# Changing a minibinder against a bacterial TNT domain-containing protein

The target is a bacterial TNT domain-containing protein.

Target sequence: MDEAGHIIWPPNRGFAGEPKSTFLETGSRVDRYGYEGGTFVSPEGTPYLNRSLAPGTDLQPYNVYEVVKPVEVQAGEIAPWFDQPGGGLQYEFSKPINELIEDGTLRRVGP

Starting binder sequence: SVEEFLKDYSPEMRREAMRLFEKVKNFSLRKAKSFLQKSGVNPHYVDLVLDAWVVYKEEQAAANQ

Modelled complex:
Amino acid sequence: MDEAGHIIWPPNRGFAGEPKSTFLETGSRVDRYGYEGGTFVSPEGTPYLNRSLAPGTDLQPYNVYEVVKPVEVQAGEIAPWFDQPGGGLQYEFSKPINELIEDGTLRRVGP
Amino acid sequence: SVEEFLKDYSPEMRREAMRLFEKVKNFSLRKAKSFLQKSGVNPHYVDLVLDAWVVYKEEQAAANQ
Repeated sequence: MDEAGHIIWPPNRGFAGEPKSTFLETGSRVDRYGYEGGTFVSPEGTPYLNRSLAPGTDLQPYNVYEVVKPVEVQAGEIAPWFDQPGGGLQYEFSKPINELIEDGTLRRVGP
Repeated sequence: SVEEFLKDYSPEMRREAMRLFEKVKNFSLRKAKSFLQKSGVNPHYVDLVLDAWVVYKEEQAAANQ
């Protein structure tokens, strides 16, 4: 946080370096702390401290999604931030997750 | 509720996220995303506010059941 208590968000959309375009293949699983309004996920099981998420995010719902149709993402290593070491991978979709579920690209993995 | 979604974040983060959410709560998802991006909001903060938007819309849908 800065001197005024405001959140200082990571530069470069949270990537440690330049992300690369790649496709997630059918059967891949990714996860996220939060809801389906966002676009950032990680490979299923990425340790929380490797995600450099804003304080409090670990208390959000944990969701897993399965890739049904190959989908393009920007992929890269996560920078250290929020006093977390980073080092995990993040994938950034070009569309909100709920749109990808509605068009059949992703499905929510339930119990 | 949106308030419950944000409750575990810092007071400053809750206040700003709520302020941004209130500006976009009656927009479509696409318009909300575009508005926040054009406003220069960090992509991860856009992510958070759009999750709040989804929570709000799901709450409204449930209220109509």

All structures and binding outcomes here are computational estimates, and none has been measured.

## 1. P43T + Y45W + L50F

The starting binder is the first template, the best design so far on which each variant is built. In its fourth helix, P43 rests on target R13 and F40, Y45 on target W9, and L50 on target G37.

Predicted engagement of the target wanes sharply, and no reliable bound arrangement emerges. Larger rings may crowd W9 and G37, though the loss of proline could also matter.

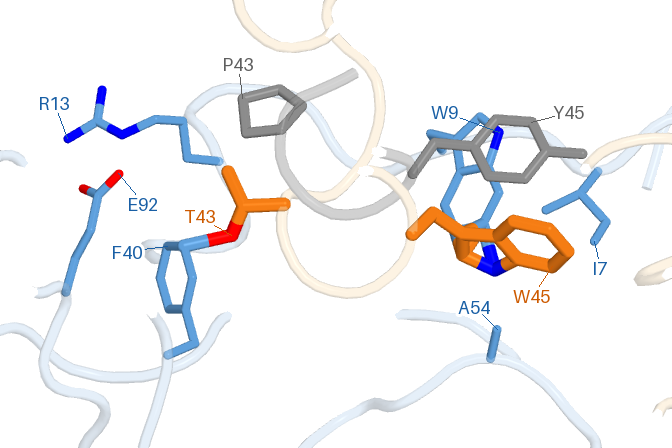
P43T and Y45W near target W9, R13 and F40, with old side chains gray, new ones orange and target residues blue. Dashes in these pictures mark polar contacts in a single prediction; the text counts only contacts that most of the models share.

## 2. D8N + M13I + K33N

Binder loop residue D8 touches target L59, and M13, in the second helix, contacts target I7, W9 and A54. K33, in the third, lies on target P96 and hydrogen-bonds to the backbone of target S94.

This variant is predicted to bind more strongly than the template. N8 retains L59, I13 retains I7 and W9, and N33 only grazes P96, while binder E12 gains a hydrogen bond to the target I7 backbone. Removing a charge beside hydrophobic L59 may help, but no change is tested alone. All three enter the template.

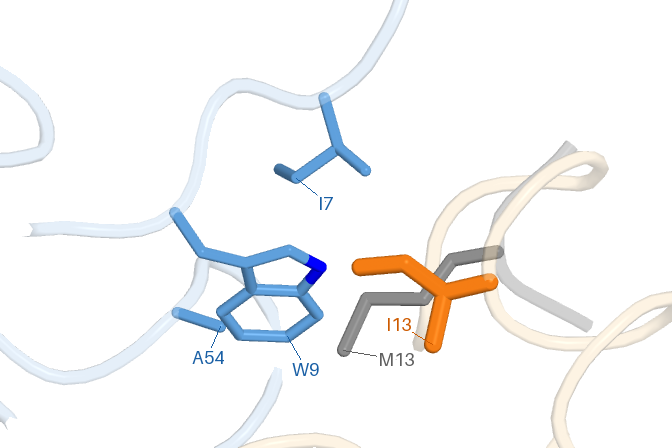
M13I with target I7, W9 and A54.

## 3. N42D + Y45V + V54Y

Binder N42, in the loop before the fourth helix, and Y45 both contact target W9. V54, further along that helix, touches target G37.

Swapped into the template, these changes impair predicted binding. D42 and V45 still meet W9, and Y54 reaches target Y35, E36 and N98, hydrogen-bonding to E36. A charge against the W9 ring may cost more than these additions return. The template stands.

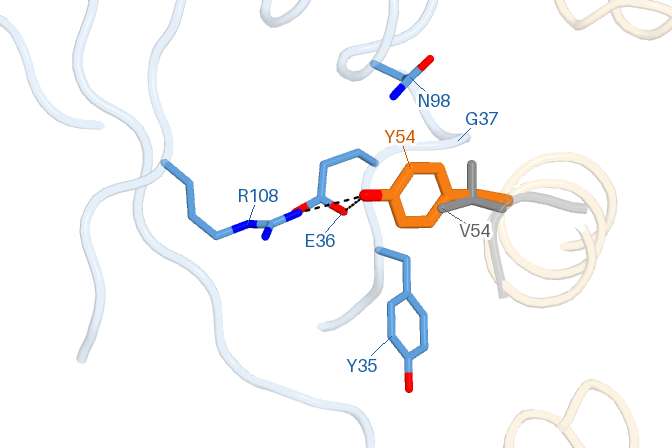
V54Y with target Y35, E36, G37 and N98.

## 4. F5L + S10R + I13V

F5, in the binder's first helix, packs against target Y35 and Q60 and forms a backbone hydrogen bond with Q60. Loop residue S10 has no lasting contact, and I13 touches target I7 and W9.

F5L + S10R + I13V is a large predicted loss for binding, with no credible docked structure. Shortening two hydrophobic side chains plausibly loosens the fit, and the changes are dropped.

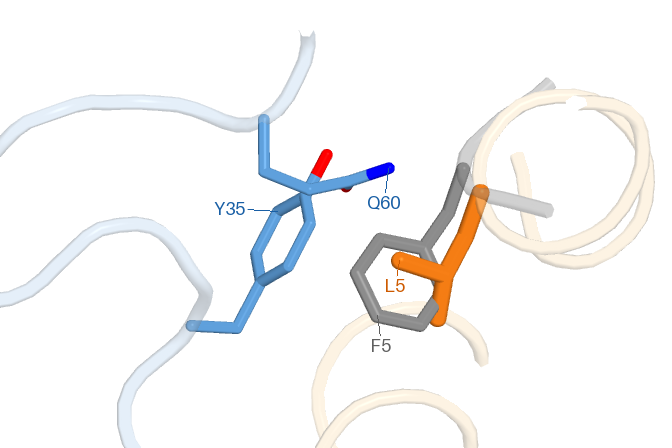
F5L with target Y35 and Q60.

## 5. F5A + N8V + N42F

Binder F5 lies against target Y35 and Q60, N8 against target L59, and N42 against target W9.

Against the target, this combination makes for a much worse predicted binder, whose placement is uncertain. Alanine, like leucine, lacks the ring that F5 offers Y35, a possible common cause. The template is retained.

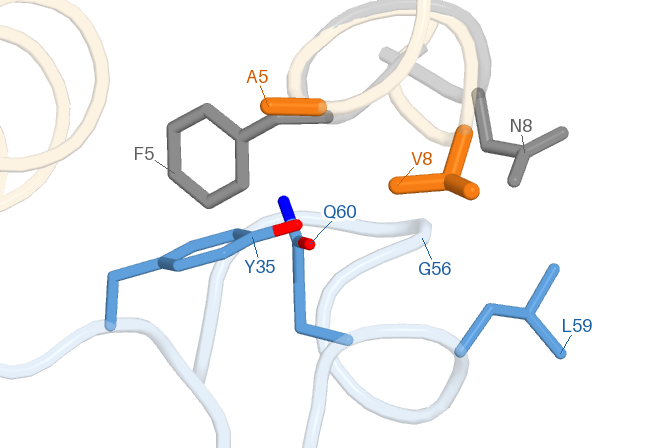
N8V and F5A with target Y35, L59 and Q60.

## 6. H44N + D51T + E58K

In the binder's fourth helix, H44 contacts target W9, P10 and R13. D51 forms a salt bridge with target R32 and hydrogen-bonds to the backbone of target Y35, G37 and G38. E58 sits near the like-charged target E36.

Engagement is predicted to fall steeply, leaving no dependable model of the complex. Threonine cannot reproduce a carboxylate that both pairs with arginine and accepts backbone hydrogen bonds, which probably outweighs any relief of repulsion at E36. Nothing is kept.

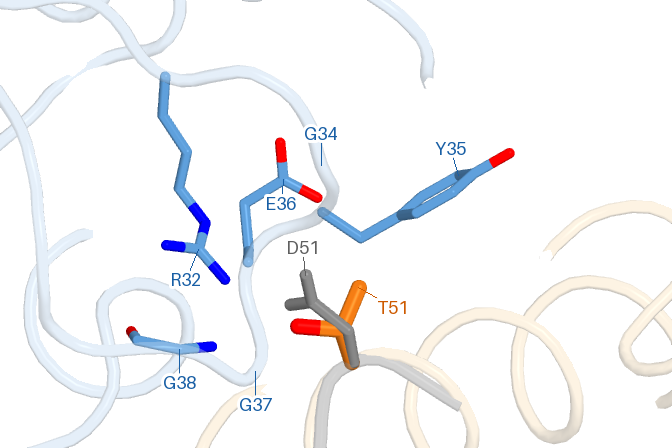
D51T, laid onto the earlier design's pose, with target R32, Y35, G37 and G38.

## 7. R30K + S39K + Y45A

In the binder's third helix, R30 forms a salt bridge with target E99, while S39 makes no steady contact. Y45 packs against target W9.

The variant is expected to bind far more strongly than the template. K30 only brushes E99, K39 has no steady partner, and A45 still touches W9. Binder E16 now hydrogen-bonds to W9 and binder N42 to the target P10 backbone, while binder E12 releases target I7. Removing the tyrosine ring may let W9 settle among polar partners, although the credit belongs to the set. This becomes the template.

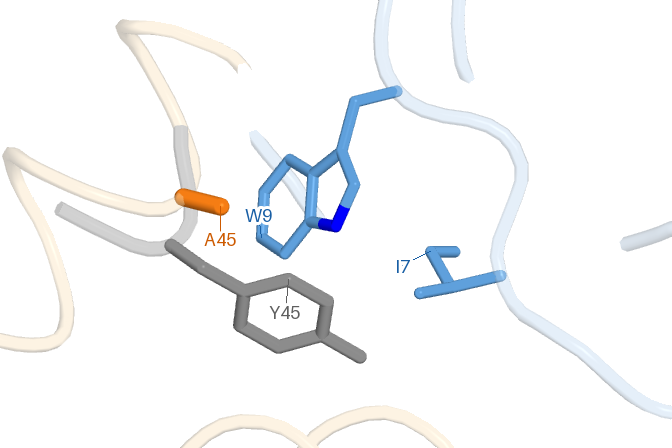
Y45A with target I7 and W9.

## 8. E16I + L50Q + V55S

Binder E16, in the second helix, hydrogen-bonds to target W9. In the fourth, L50 covers target G37 and V55 meets target Y35.

Introduced into the template, these changes severely weaken modelled binding. Q50 adds a hydrogen bond to the G37 backbone, but I16 loses the one to W9 and S55 scarcely reaches Y35. The new bond seems poor compensation for those losses, and the variant is set aside.

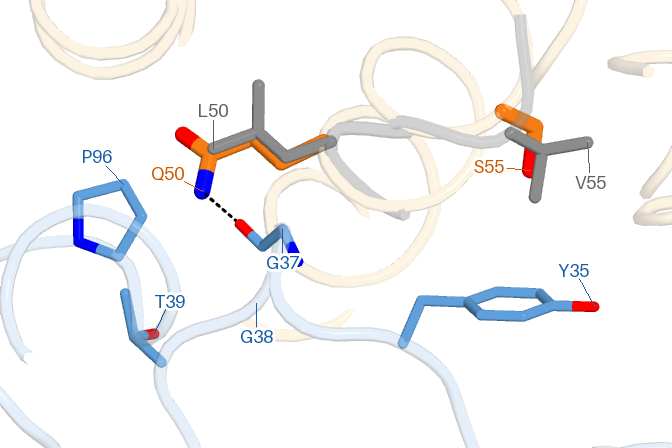
L50Q and V55S with target Y35, G37 and G38.

## 9. E16Q + D47R + L50F

Binder D47, in the fourth helix, forms a salt bridge with target R32 and hydrogen-bonds to the backbone of target T39 and F40. E16 bonds to target W9, and L50 touches target G37.

The result is a heavy predicted loss for binding, without a trustworthy bound structure. Arginine at 47 would face another positive charge in R32, the likeliest cause. The template stays.

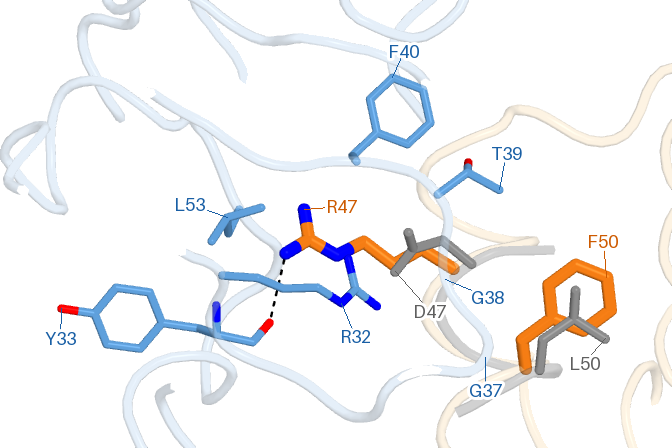
D47R and L50F with target R32, G37, T39 and F40.

## 10. N8H + D47W + D51S

Binder N8 touches target L59, while D47 and D51 both pair with target R32 and bond to the nearby target backbone.

These changes make for a far poorer binder in the prediction, which finds no convincing placement. Neither tryptophan nor serine can balance the charge of R32, so the polar anchor is probably gone. They are not adopted.

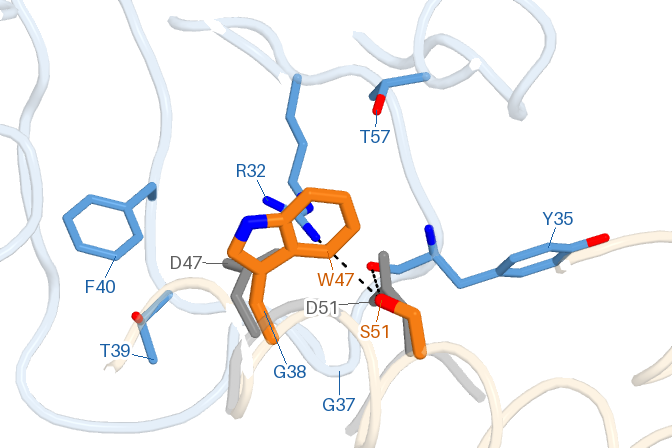
D47W and D51S with target R32, Y35, G37, G38 and T39.

## 11. N8Y + D51N + V54R

Binder N8 contacts target L59, and D51 engages target R32 and the backbone of target Y35, G37 and G38. V54 only skims target Y35, E36, G37 and N98.

Computed engagement declines greatly. Y8 keeps L59, and R54 gains a salt bridge to E36 and a hydrogen bond to N98, but approaches the positive target R108. N51 hydrogen-bonds to R32 and Y35 while losing the salt bridge and the bonds to both glycines. Aspartate's shape without its charge appears insufficient. The template holds.

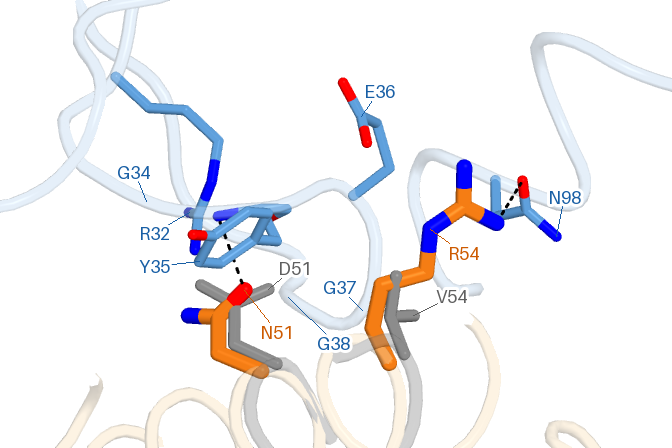
D51N and V54R with target R32, Y35, E36, G37, G38 and N98.

## 12. E16L + N42M + D51T

Binder E16 hydrogen-bonds to target W9, and N42 touches W9 while bonding to the target P10 backbone. D51 pairs with target R32.

The variant is expected to bind much more weakly, and its position on the target is unresolved. Each change removes a hydrogen-bonding side chain or a charge partner, so any could be responsible. None is carried forward.

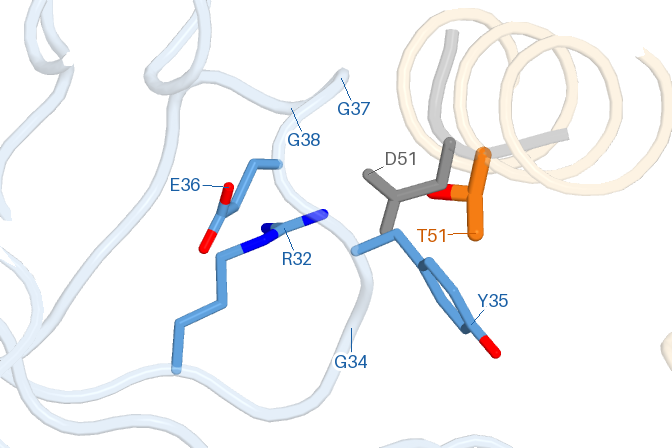
D51T with target R32, Y35, G37 and G38.

## 13. P43L + L48D + E58R

Binder P43 rests on target R13 and F40, L48 in the same helix packs against target W9, and E58 lies near target E36.

Placed in the template, the changes badly impair predicted binding and yield no reliable complex. Aspartate at 48 would put a charge on a hydrophobic contact, and losing proline may disturb the start of the helix. The template is unchanged.

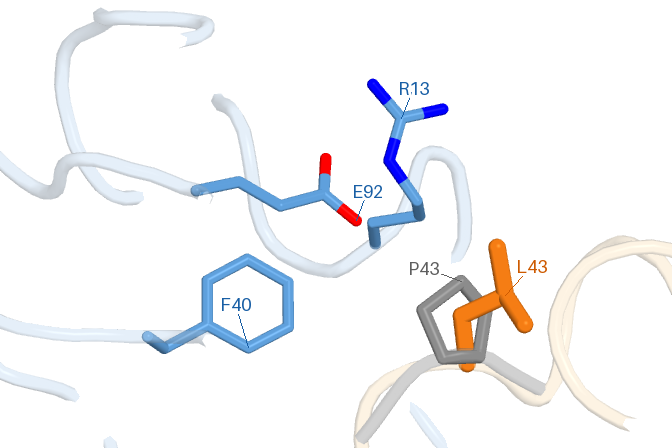
P43L with target R13, F40 and E92.

## 14. I13M + N33L + A45K

Binder I13 touches target I7, N33 touches target P96, and A45 touches target W9.

I13M + N33L + A45K is predicted to be a major loss for binding. M13 regains target W9 and A54, and L33 and K45 keep their partners, but the hydrogen bond from binder E16 to W9 disappears. Longer side chains around W9 may displace that bond. The variant is discarded.

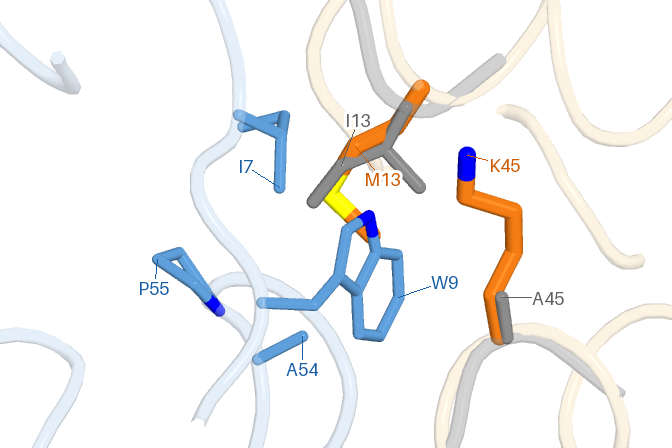
I13M and A45K with target I7, W9 and A54.

## 15. N33Y + N42T + V54S

Binder N33 lies on target P96, N42 contacts target W9 and the P10 backbone, and V54 lightly touches the target around G37.

The combination makes for a much weaker modelled binder. Y33 still meets P96 and S54 hydrogen-bonds to the G37 backbone, but T42 loses the bond to P10. That loss may contribute, though the contacts hardly explain so large a drop. The template remains.

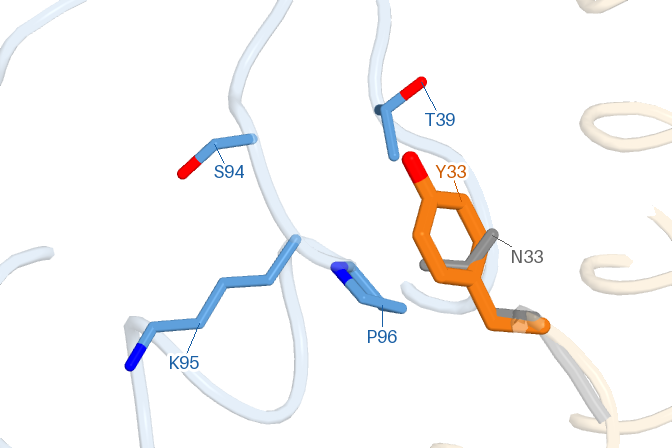
N33Y with target S94, K95 and P96.

## 16. E4D + N33F + S34K

Binder E4, in the first helix, and S34, in the third, have no steady target contact. N33 touches target P96.

Predicted engagement intensifies. D4 and K34 still lack steady partners, whereas F33 spreads over target T39, S94, K95 and P96. This broader packing is the likeliest explanation, although it is not isolated. Leucine and tyrosine here reached only P96, but came with different companion changes. All three changes join the template.

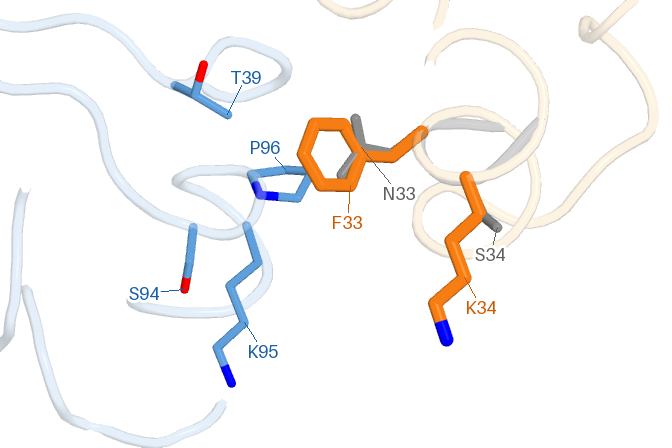
N33F and S34K with target T39, S94, K95 and P96.

## 17. N8Y + A45V + V55A

Binder N8 contacts target L59, A45 contacts target W9, and V55 contacts target Y35.

The variant is expected to bind far more weakly than the template. Y8 adds target G56 and V45 keeps W9, but A55 nearly loses Y35, and binder Y9 leaves target A54. Thinner packing on Y35 and extra bulk at W9 may both contribute. The changes are not kept.

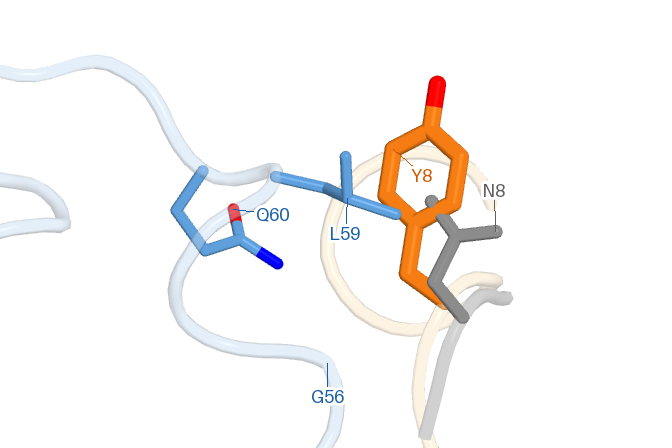
N8Y with target G56, L59 and Q60.

## What the predictions favor

The best design is variant 16, which carries E4D + D8N + M13I + R30K + K33F + S34K + S39K + Y45A. Its interface is modelled with confidence, and it is predicted to bind far better than the starting binder.

Final binder sequence: SVEDFLKNYSPEIRREAMRLFEKVKNFSLKKAFKFLQKKGVNPHAVDLVLDAWVVYKEEQAAANQ

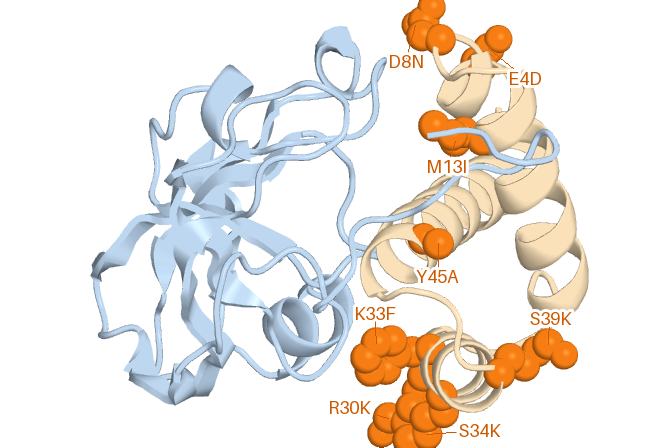
The final complex, with the target pale blue, the binder pale orange and side chains that differ from the start as orange spheres.

Because changes came in groups, the preferences at single positions are inferences. The predictions favor aspartates at binder positions 47 and 51, which pair with target R32 and hydrogen-bond to the target backbone between Y35 and F40. Every variant that replaces either is predicted to fare much worse.

Around target W9, they favor a small side chain at binder position 45, hydrophobic L48, the hydrogen-bonding E16 and N42, and P43 and H44 against neighboring target R13 and F40. Elsewhere, binder F5 and V55 supply nonpolar packing on target Y35, L50 covers target G37, and I13 meets target I7. Binder Y9, never varied, lies along target A54 to T57, with neutral N8 beside target L59. Phenylalanine at 33 suits the target patch around P96.

The predictions argue against adding bulk at 45, trimming 5 or 55, and giving up the polar groups at 16 and 42. New hydrogen bonds or salt bridges from positions 50 and 54, and charge reversal at 58, appear only in variants with weaker predicted binding, so they are no reason to surrender the contacts at target R32, W9 and Y35.